Biochemist: The target is the protein AbiQ, with this sequence: MKIRLLTEAAYNRIIILKETMSKKDRGYGVIPIKIKNITFAIPFRSNMAHKHGFKTIFHNGVWNGVDYSKAIIITEDDLQPKAFKLRSEAEYQKVKNNKDKIQRQFEKYVNDYVSQAKLGKLPNLQRFGYTTLINYHEEFGVGDSSI

The starting design is a 67-residue minibinder: SPSKAQVWRIDAAEDAAFDLLSYQYKQYAAAVERNAGDRGRVRELTRQFEAIHARHQETSRFLDSLR

In silico complex, binder last:
């Protein structure tokens, strides 16, 4: 599994979207995951208190992790060409050894969001109240209702 | 390779272990506050929490190996 950095241009474009992660919690690096024809970048973060991500390491009384609720849609041009080396080897090994779990959990998170959004119901606020997936209704084919 | 039901149980066990470590840290931090000024007691509490954290890491690696 290769961890990547966003280009500066991609970062600047993305930080203005709804529900993006606060700068103080934002880690370096993203995990690119493809679902069908859409590539997501899932960010590393500190202080992930919610359960909508993959917990990596416990440090200074808080969990760090990969935050599924802060995923963004990218293309390859949005990523720097070289793999990014995490500061923590333990965090890298945890993610590397759980590649299939991360893929499975993130696919479920996205599919569940899209299913609820297509039904026109309010998303489960505990699970989806702060998700960046709200930015991507066009890409998901959601919200074609009038108004 | 494990079944879907077995994977679900492993994931649930790991979630419970994460919640437990977070709780144990909060108990440790509170005990340190109550014993501020007793350096020997704080050092012992810190050793105890370090052992708890190390056991969590062993459990986490074991659960990873089952997937």
């Amino acid at each position: 599994m290769k961890i990547r950095l966003l280009t500066e241009a991609a970062y600047n474009r993305i930080i203005i979207l709804k529900e993006t992660m606060s700068k103080k919690d934002r880690g370096y690096g993203v995990i690119p995951i493809k679902i069908k024809n859409i590539t997501f970048a899932i960010p590393f973060r500190s202080n992930m208190a919610h359960k909508h991500g993959f917990k990596t390491i416990f440090h200074n009384g808080v969990w760090n992790g990969v935050d599924y609720s802060k995923a963004i849609i990218i293309t390859e041009d949005d990523l720097q060409p070289k793999a990014f080396k995490l500061r923590s080897e333990a965090e890298y090994q945890k993610v590397k050894n759980n590649k299939d779990k991360i893929q499975r959990q993130f696919e479920k998170y996205v599919n569940d969001y899209v299913s609820q959004a297509k039904l026109g119901k309010l998303p489960n606020l505990q699970r989806f109240g702060y998700t960046t997936l709200i930015n991507y209704h066009e890409e998901f084919g959601v919200g074609d209702s009038s108004i | 390779s494990p079944s879907k039901a077995q994977v679900w149980r492993i994931d649930a066990a790991e979630d419970a272990a994460f919640d437990l470590l977070s709780y144990q840290y909060k108990q440790y931090a509170a005990a340190v506050e109550r014993n501020a000024g007793d350096r020997g007691r704080v050092r012992e509490l810190t050793r105890q929490f370090e052992a708890i954290h190390a056991r969590h890491q062993e459990t986490s690696r074991f659960l990873d190996s089952l997937r």

Structural biologist: The structures and binding effects we discuss are all computed predictions, and confirming them would take experiments.

Biochemist: What does Glu14→Thr do in the binder's first helix?

Structural biologist: It is predicted to bind worse, so the starting sequence remains the working design. The substitution removes a negative charge and shortens the side chain, but neither version can be placed reliably on the target, so contacts cannot explain the difference.

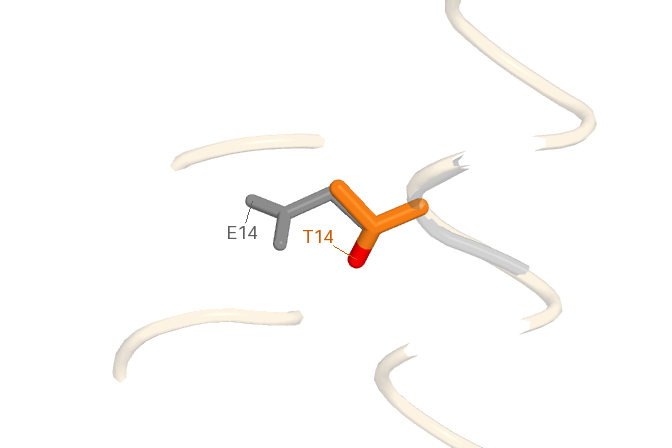
Binder Glu14→Thr, with the old side chain gray and the new one orange; target residues, blue in close-ups, are too distant to appear here. Dashes in these pictures mark polar contacts in a single prediction; only those that persist from model to model count as bonds in the text.

Biochemist: How about Val7→Leu/Phe18→Asn/Ser65→Ala?

Structural biologist: That is predicted to bind far better and becomes the working design. A defined binding position emerges. On the first helix, Asn18 rests against target Lys55 and Trp63, while Leu7 grazes target Arg104. Ala65, on the second helix, makes no lasting contact. A small polar residue may suit position 18 better than a bulky ring, though this trial cannot separate the three substitutions.

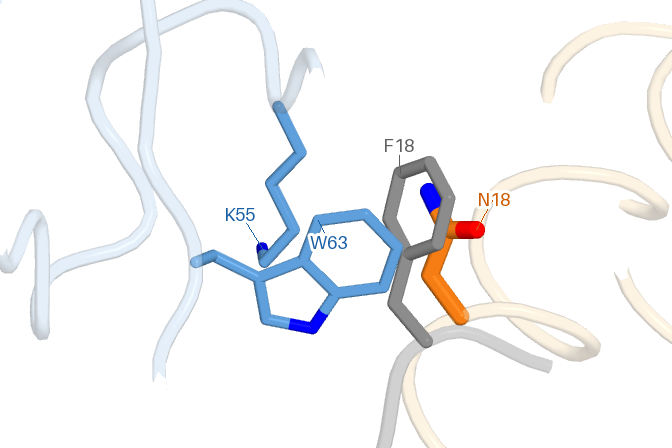
Binder Phe18→Asn beside target Lys55 and Trp63.

Biochemist: What happens with Leu21→Ala/Phe49→Leu/Asp64→Lys?

Structural biologist: The design is far less likely to bind, by the model, and is set aside. Binder Leu21 lies against target Phe58 and Trp63, Phe49 brushes that same Phe58, and Asp64 forms a salt bridge to target Lys94 and a hydrogen bond to Asn98. The variant has no reliable placement. Losing hydrophobic cover or putting a positive charge beside a lysine could each be responsible.

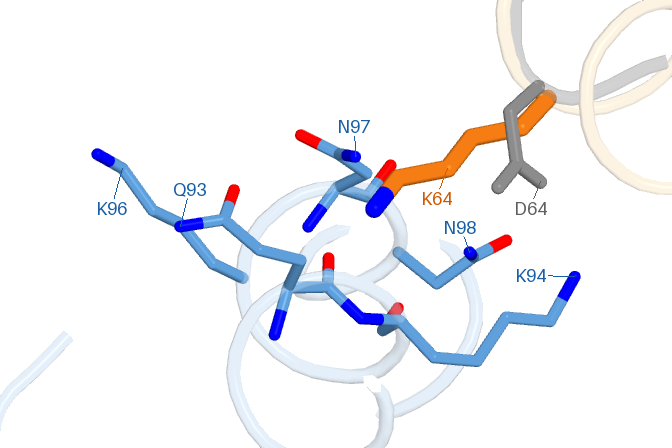
Binder Asp64→Lys, overlaid near target Lys94, Asn97 and Asn98.

Biochemist: And reversing one earlier substitution, with Leu7→Val?

Structural biologist: Predicted binding is about the same, and the working design keeps Leu7. Either side chain only skims target Arg104. A salt bridge from binder Asp19 to target Lys51 disappears at no evident cost. This suggests that the earlier gain owes more to Asn18, Ala65 or both than to leucine.

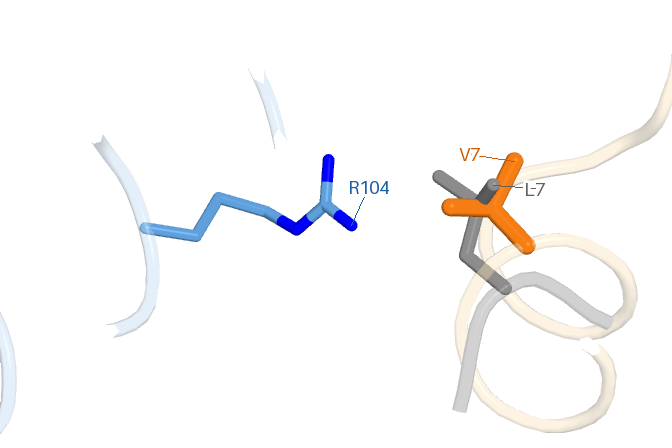
Binder Leu7→Val next to target Arg104.

Biochemist: What about Asp64→Gln, on the second helix?

Structural biologist: This one is predicted to be advantageous, and it is carried forward. Glutamine trades the aspartate's links to target Lys94 and Asn98 for a hydrogen bond to the backbone of target Asn97. Meanwhile, binder Trp8 settles against target Arg104, Gln105 and Lys108. The longer, neutral side chain may let the binder seat itself better, outweighing a lost salt bridge.

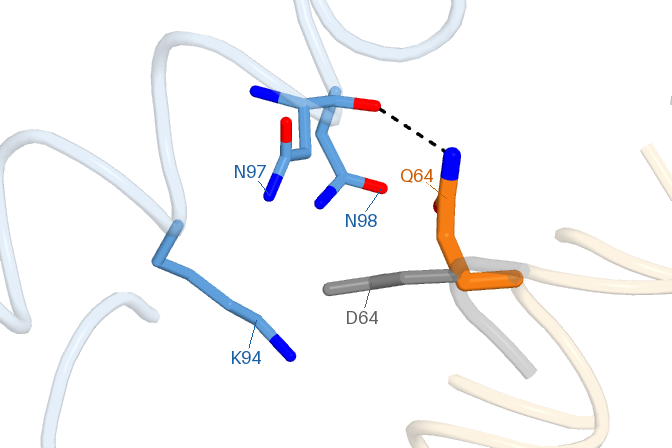
Binder Asp64→Gln with target Lys94, Asn97 and Asn98.

Biochemist: How does Asp11→Trp/Ser60→Tyr/Gln64→Glu fare?

Structural biologist: It is predicted to bind much worse, with no dependable complex. In the working design, Asp11 lies against target Lys101 and pairs with Arg104, while Ser60 hydrogen-bonds to target Lys94. Large aromatic rings could disrupt both polar sites. Glutamate at 64 also lacks the amide that can donate a hydrogen bond to the target backbone.

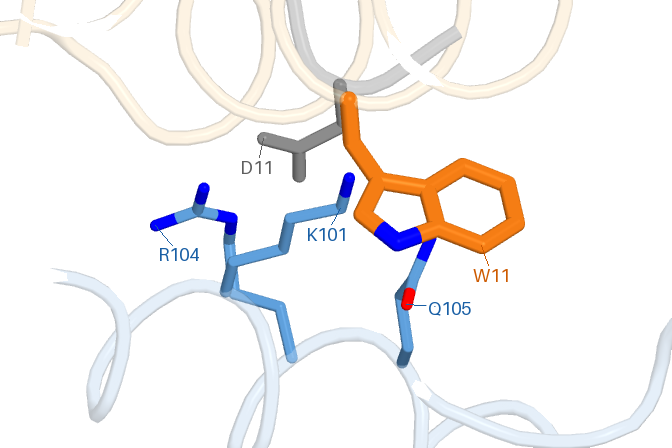
Binder Asp11→Trp, overlaid near target Lys101, Arg104 and Gln105.

Biochemist: Take Asp15→Glu/Phe49→Met/Gln64→Leu.

Structural biologist: The combination is predicted to be severely damaging, leaving the binder's position uncertain. Binder Asp15 normally forms a salt bridge with target Lys101 and a hydrogen bond with Gln105, and an extra methylene might misalign both. Leucine's side chain cannot replace the hydrogen bond from Gln64, and methionine removes a ring near target Phe58. None can be blamed individually.

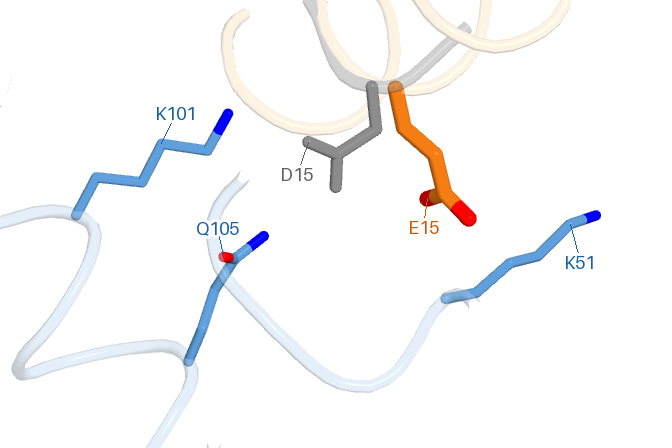
Binder Asp15→Glu, overlaid near target Lys51, Lys101 and Gln105.

Biochemist: What does Asp11→Gly do alone?

Structural biologist: It makes binding far less likely, by the model, and no convincing arrangement remains. Glycine has no side chain to meet target Lys101 or pair with Arg104, and it tends to destabilize helices. Either effect could matter, but here the loss does trace to position 11.

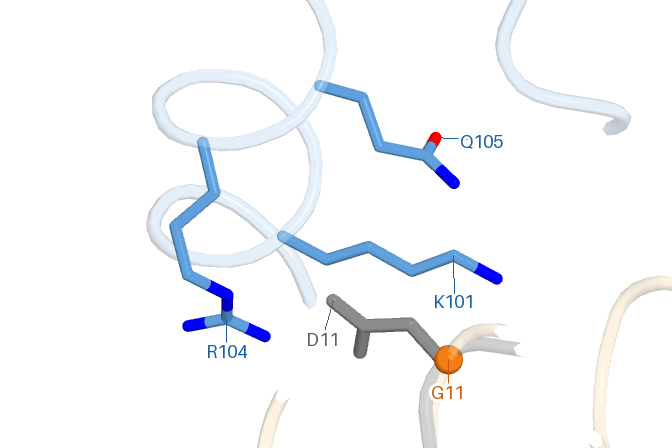
Binder Asp11→Gly, overlaid near target Lys101, Arg104 and Gln105.

Biochemist: And Asp11→Glu/His56→Leu/Gln64→Tyr?

Structural biologist: That variant is predicted to bind far worse. Glu11 retains the contacts with target Lys101 and Arg104, and Tyr64 still bonds to the backbone of target Asn97. However, Leu56 loses the histidine's contact with target Trp63. Binder Glu14 and Ser60 also release target Lys94, and Leu7 leaves target Arg104. Preserving the charge at 11 apparently cannot secure the wider interface.

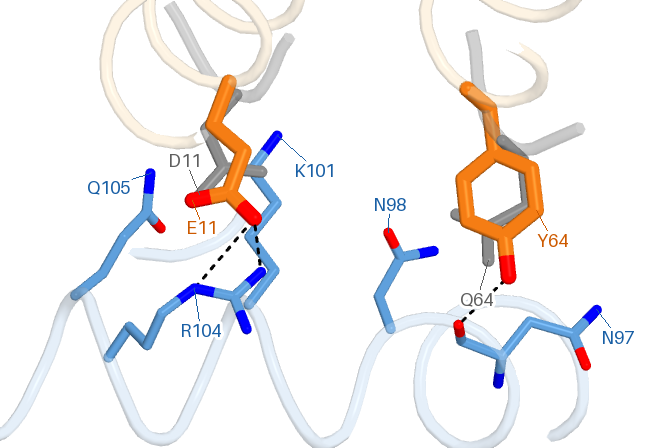
Binder Asp11→Glu/Gln64→Tyr among target Asn97, Asn98, Lys101, Arg104 and Gln105.

Biochemist: What comes of Leu7→Trp/Asn18→Glu/Ser22→Tyr, all on the first helix?

Structural biologist: Predicted binding is much worse, despite some new contacts. Trp7 stays against target Arg104, and Glu18 adds a backbone hydrogen bond to target Trp63 and a salt bridge to Lys94. Tyr22 meets target Phe58 but gives up the serine's hydrogen bond to Trp63. Binder Glu14 loses target Lys94, and Trp8 loses target Arg104 and Gln105. The larger residues may gain their contacts by displacing more useful ones.

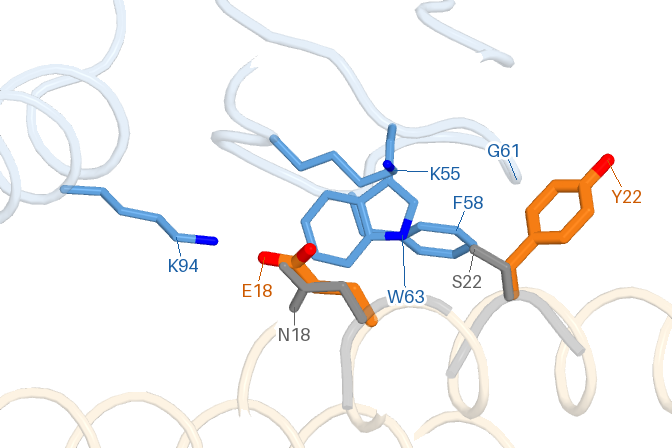
Binder Asn18→Glu/Ser22→Tyr with target Lys55, Phe58, Trp63 and Lys94.

Biochemist: How about Trp8→Asp/Arg47→Glu/Gln64→Asp?

Structural biologist: It is less likely to bind, by the model. Asp8 loses the tryptophan's packing against target Arg104, Gln105 and Lys108, so an acid does not automatically engage a basic patch. Position 47 has no persistent contact either way. Asp64 regains target Lys94 and Asn98, but binder Arg67 now approaches that lysine, which may be repulsive, and binder Asp15 and Asn18 lose contacts too.

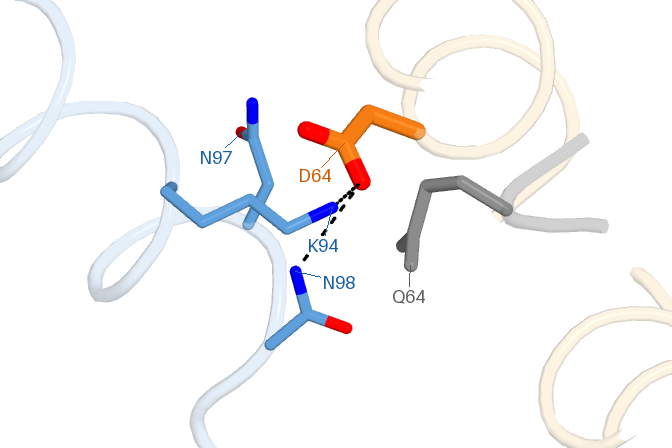
Binder Gln64→Asp beside target Lys94, Asn97 and Asn98.

Biochemist: What does Glu14→Thr do in the present working design?

Structural biologist: Here it is predicted to be strongly damaging, so Glu14 stays. The glutamate forms salt bridges to target Lys94 and Lys101, whereas threonine scarcely reaches Lys101. The binder shifts, with Leu7 leaving target Arg104 and Trp8 leaving target Gln105 and Lys108. In this sequence, those bridges seem to help hold its orientation.

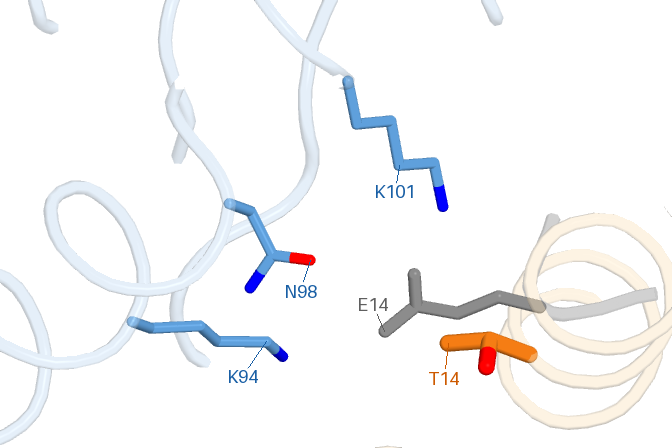
Binder Glu14→Thr with target Lys94, Asn98 and Lys101.

Biochemist: Consider Leu21→Asn/Phe49→Met/Arg67→Met.

Structural biologist: Together they are predicted to bind far worse. Asn21 still touches target Phe58 and Trp63, but offers those rings a polar amide, and Met49 makes no stable contact. At the binder's tail, Met67 rests on target Lys101 and loses the hydrogen bond to Asn98. Binder Asp15 and Asp19 lose salt bridges as well. Removing arginine from beside the target's positive charges and gaining bonds at binder Asp11 evidently do not compensate.

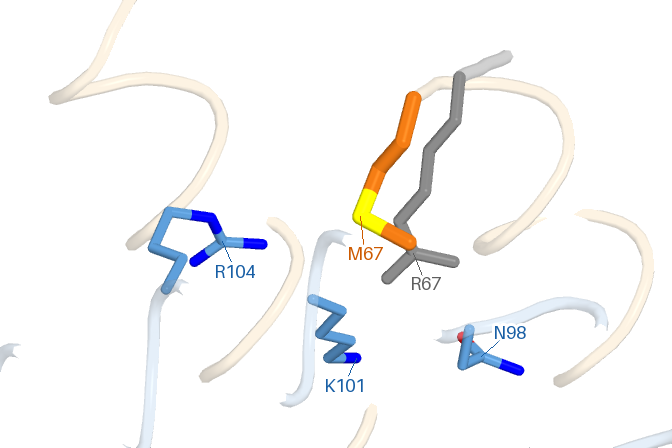
Binder Arg67→Met near target Asn98, Lys101 and Arg104.

Biochemist: What is the result of Asp19→Tyr/Tyr25→Leu/Phe49→Trp?

Structural biologist: Binding becomes much less likely, by the model, and the complex is poorly defined. Replacing Asp19 removes the charge that pairs with target Lys51 and Lys55. Leucine probably cannot match the reach of Tyr25 across target Phe58, Asn60 and Gly61, and tryptophan at 49 might crowd that area. Their separate effects are unresolved.

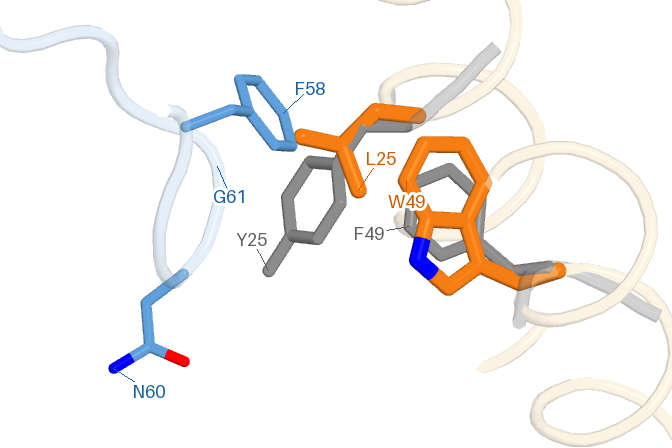
Binder Tyr25→Leu/Phe49→Trp, overlaid near target Phe58, Asn60 and Gly61.

Biochemist: And Trp8→Lys/Asp11→Asn/His53→Asn?

Structural biologist: That set is predicted to be highly damaging, with no trustworthy placement. Lys8 replaces a broad ring with a positive charge near target Arg104 and Lys108, while Asn11 cannot form the salt bridge to Arg104. Both plausibly suit this basic surface poorly. Binder His53 only brushes target Phe58, although its replacement could contribute.

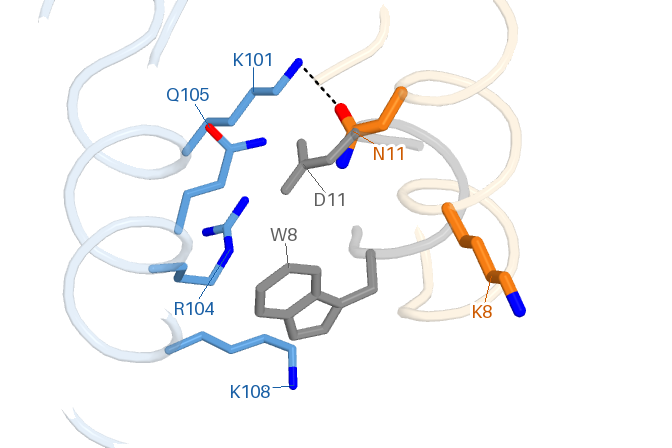
Binder Trp8→Lys/Asp11→Asn with target Lys101, Arg104, Gln105 and Lys108.

Biochemist: What about Leu7→Val/Glu14→Thr/Asn18→Asp?

Structural biologist: This is predicted to bind better, and all three enter the working design. Asp18 keeps the packing against target Lys55 and Trp63 and adds a backbone hydrogen bond to Trp63. Val7 lightly touches target Asp100, and Thr14 gives up its position's salt bridges, just grazing target Lys101. Binder Gln64 gains a hydrogen bond to target Asn98, and Arg67 a salt bridge to target Asp100, while binder Trp8 and Tyr25 lose some packing.

Since Thr14 alone is unfavorable in both earlier trials, context matters. Moving a negative charge from 14 to 18, near target Lys55, may support a slightly different fit, but no variant isolates Asp18.

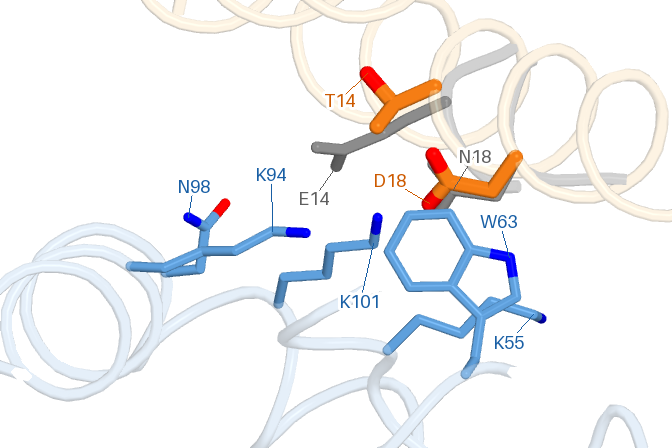
Binder Glu14→Thr/Asn18→Asp among target Lys55, Trp63, Lys94, Asn98 and Lys101.

Biochemist: How does Ser22→Ile/Gln64→Ser/Arg67→Asn compare?

Structural biologist: It is far less likely to bind, by the model. Ile22 touches target Trp63 without the serine's hydrogen bond. Ser64 keeps the bond to target Asn98, but the shorter, neutral Asn67 loses the arginine's links to target Asn97 and Asp100. Binder Asp15 also disengages from target Lys101 and Gln105, suggesting a broadly weakened polar network.

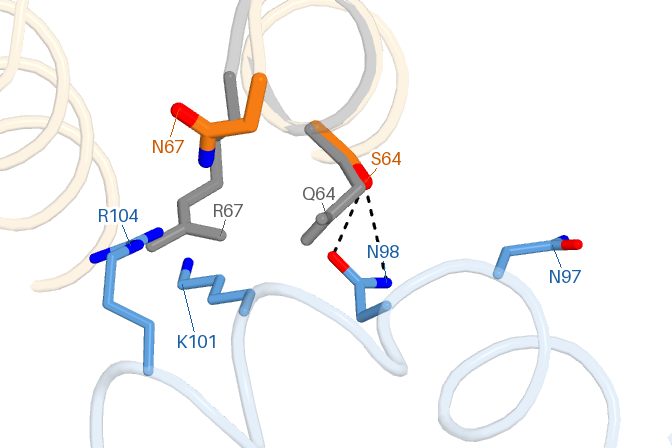
Binder Gln64→Ser/Arg67→Asn, overlaid near target Asn97, Asn98, Lys101 and Arg104.

Biochemist: What follows from Tyr25→Thr/His56→Met/Arg67→Trp?

Structural biologist: Much worse predicted binding, and no clear position on the target. Threonine is probably too short to cover target Phe58 and Gly61 as Tyr25 does. Met56 removes a ring that lies against target Trp63, and Trp67 has no charge to pair with target Asp100. Any of these could contribute.

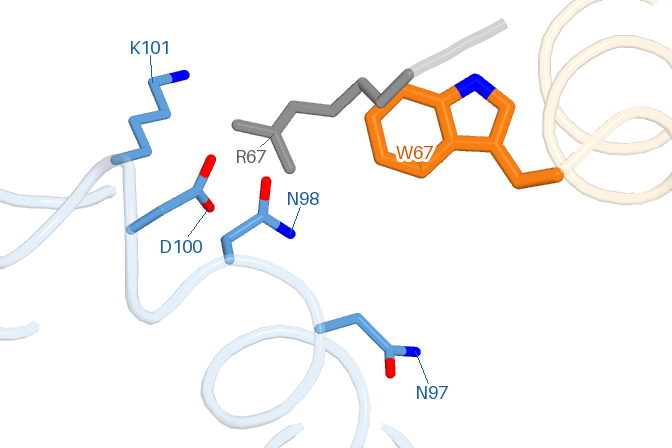
Binder Arg67→Trp, overlaid near target Asn97, Asn98, Asp100 and Lys101.

Biochemist: And Thr14→Asp/Asp19→Gln/Leu21→Phe?

Structural biologist: These are predicted to be very damaging, and the variant cannot be placed with confidence. Gln19 lacks the charge for salt bridges to target Lys51 and Lys55, and phenylalanine may be too bulky where Leu21 fits against target Phe58 and Trp63. An acid at 14, near target Lys101, does not rescue the combination.

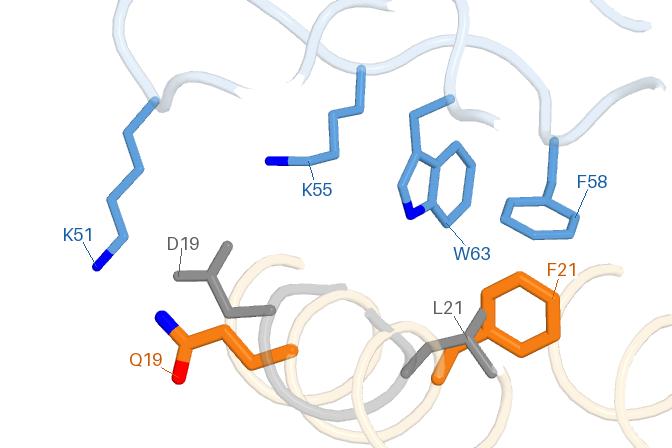
Binder Asp19→Gln/Leu21→Phe with target Lys51, Lys55, Phe58 and Trp63.

Biochemist: Which design comes out best overall?

Structural biologist: The working design that takes up Leu7→Val/Glu14→Thr/Asn18→Asp: SPSKAQVWRIDAATDAADDLLSYQYKQYAAAVERNAGDRGRVRELTRQFEAIHARHQETSRFLQALR

Relative to the start, it carries Glu14→Thr/Phe18→Asp/Asp64→Gln/Ser65→Ala. It is predicted to bind far better than the start, with a confidently modelled interface.

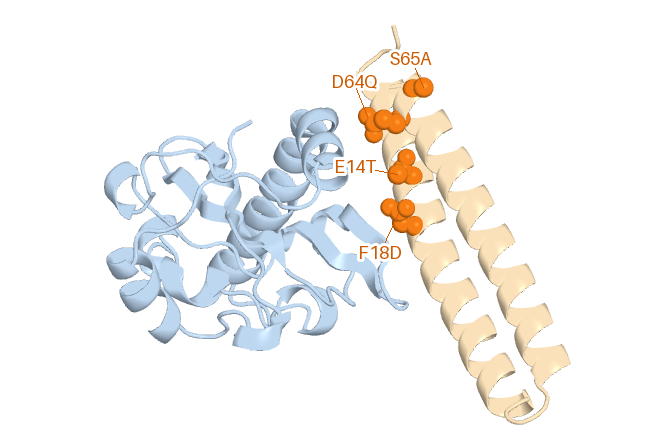
The final complex, with the target pale blue, the binder pale orange and side chains that differ from the start as orange spheres.

Biochemist: So what does this target want from a binder?

Structural biologist: The predictions favor short acidic side chains along the first helix, facing the target's basic residues. Asp11 pairs with target Arg104, Asp15 with target Lys101, and Asp19 with target Lys51 and Lys55, while Asp18 sits against target Lys55 and Trp63. Of these, Asp11 has the most direct support.

They also favor close cover of target Phe58 and Trp63, supplied by the binder's aliphatic Leu21, the rings of Tyr25, Phe49 and His56, and a small hydrogen-bonding Ser22. Toward the binder's termini, they favor aromatic Trp8 against target Arg104, neutral Gln64 bonding to target Asn98, and positive Arg67 reaching target Asp100. Position 7 accepts valine or leucine.

They disfavor stripping those aspartates of their charge, shrinking or enlarging the residues around the target's aromatic patch, and replacing Glu14 with threonine alone. Most of this evidence comes from combined substitutions, so it supports the overall pattern more firmly than any single choice.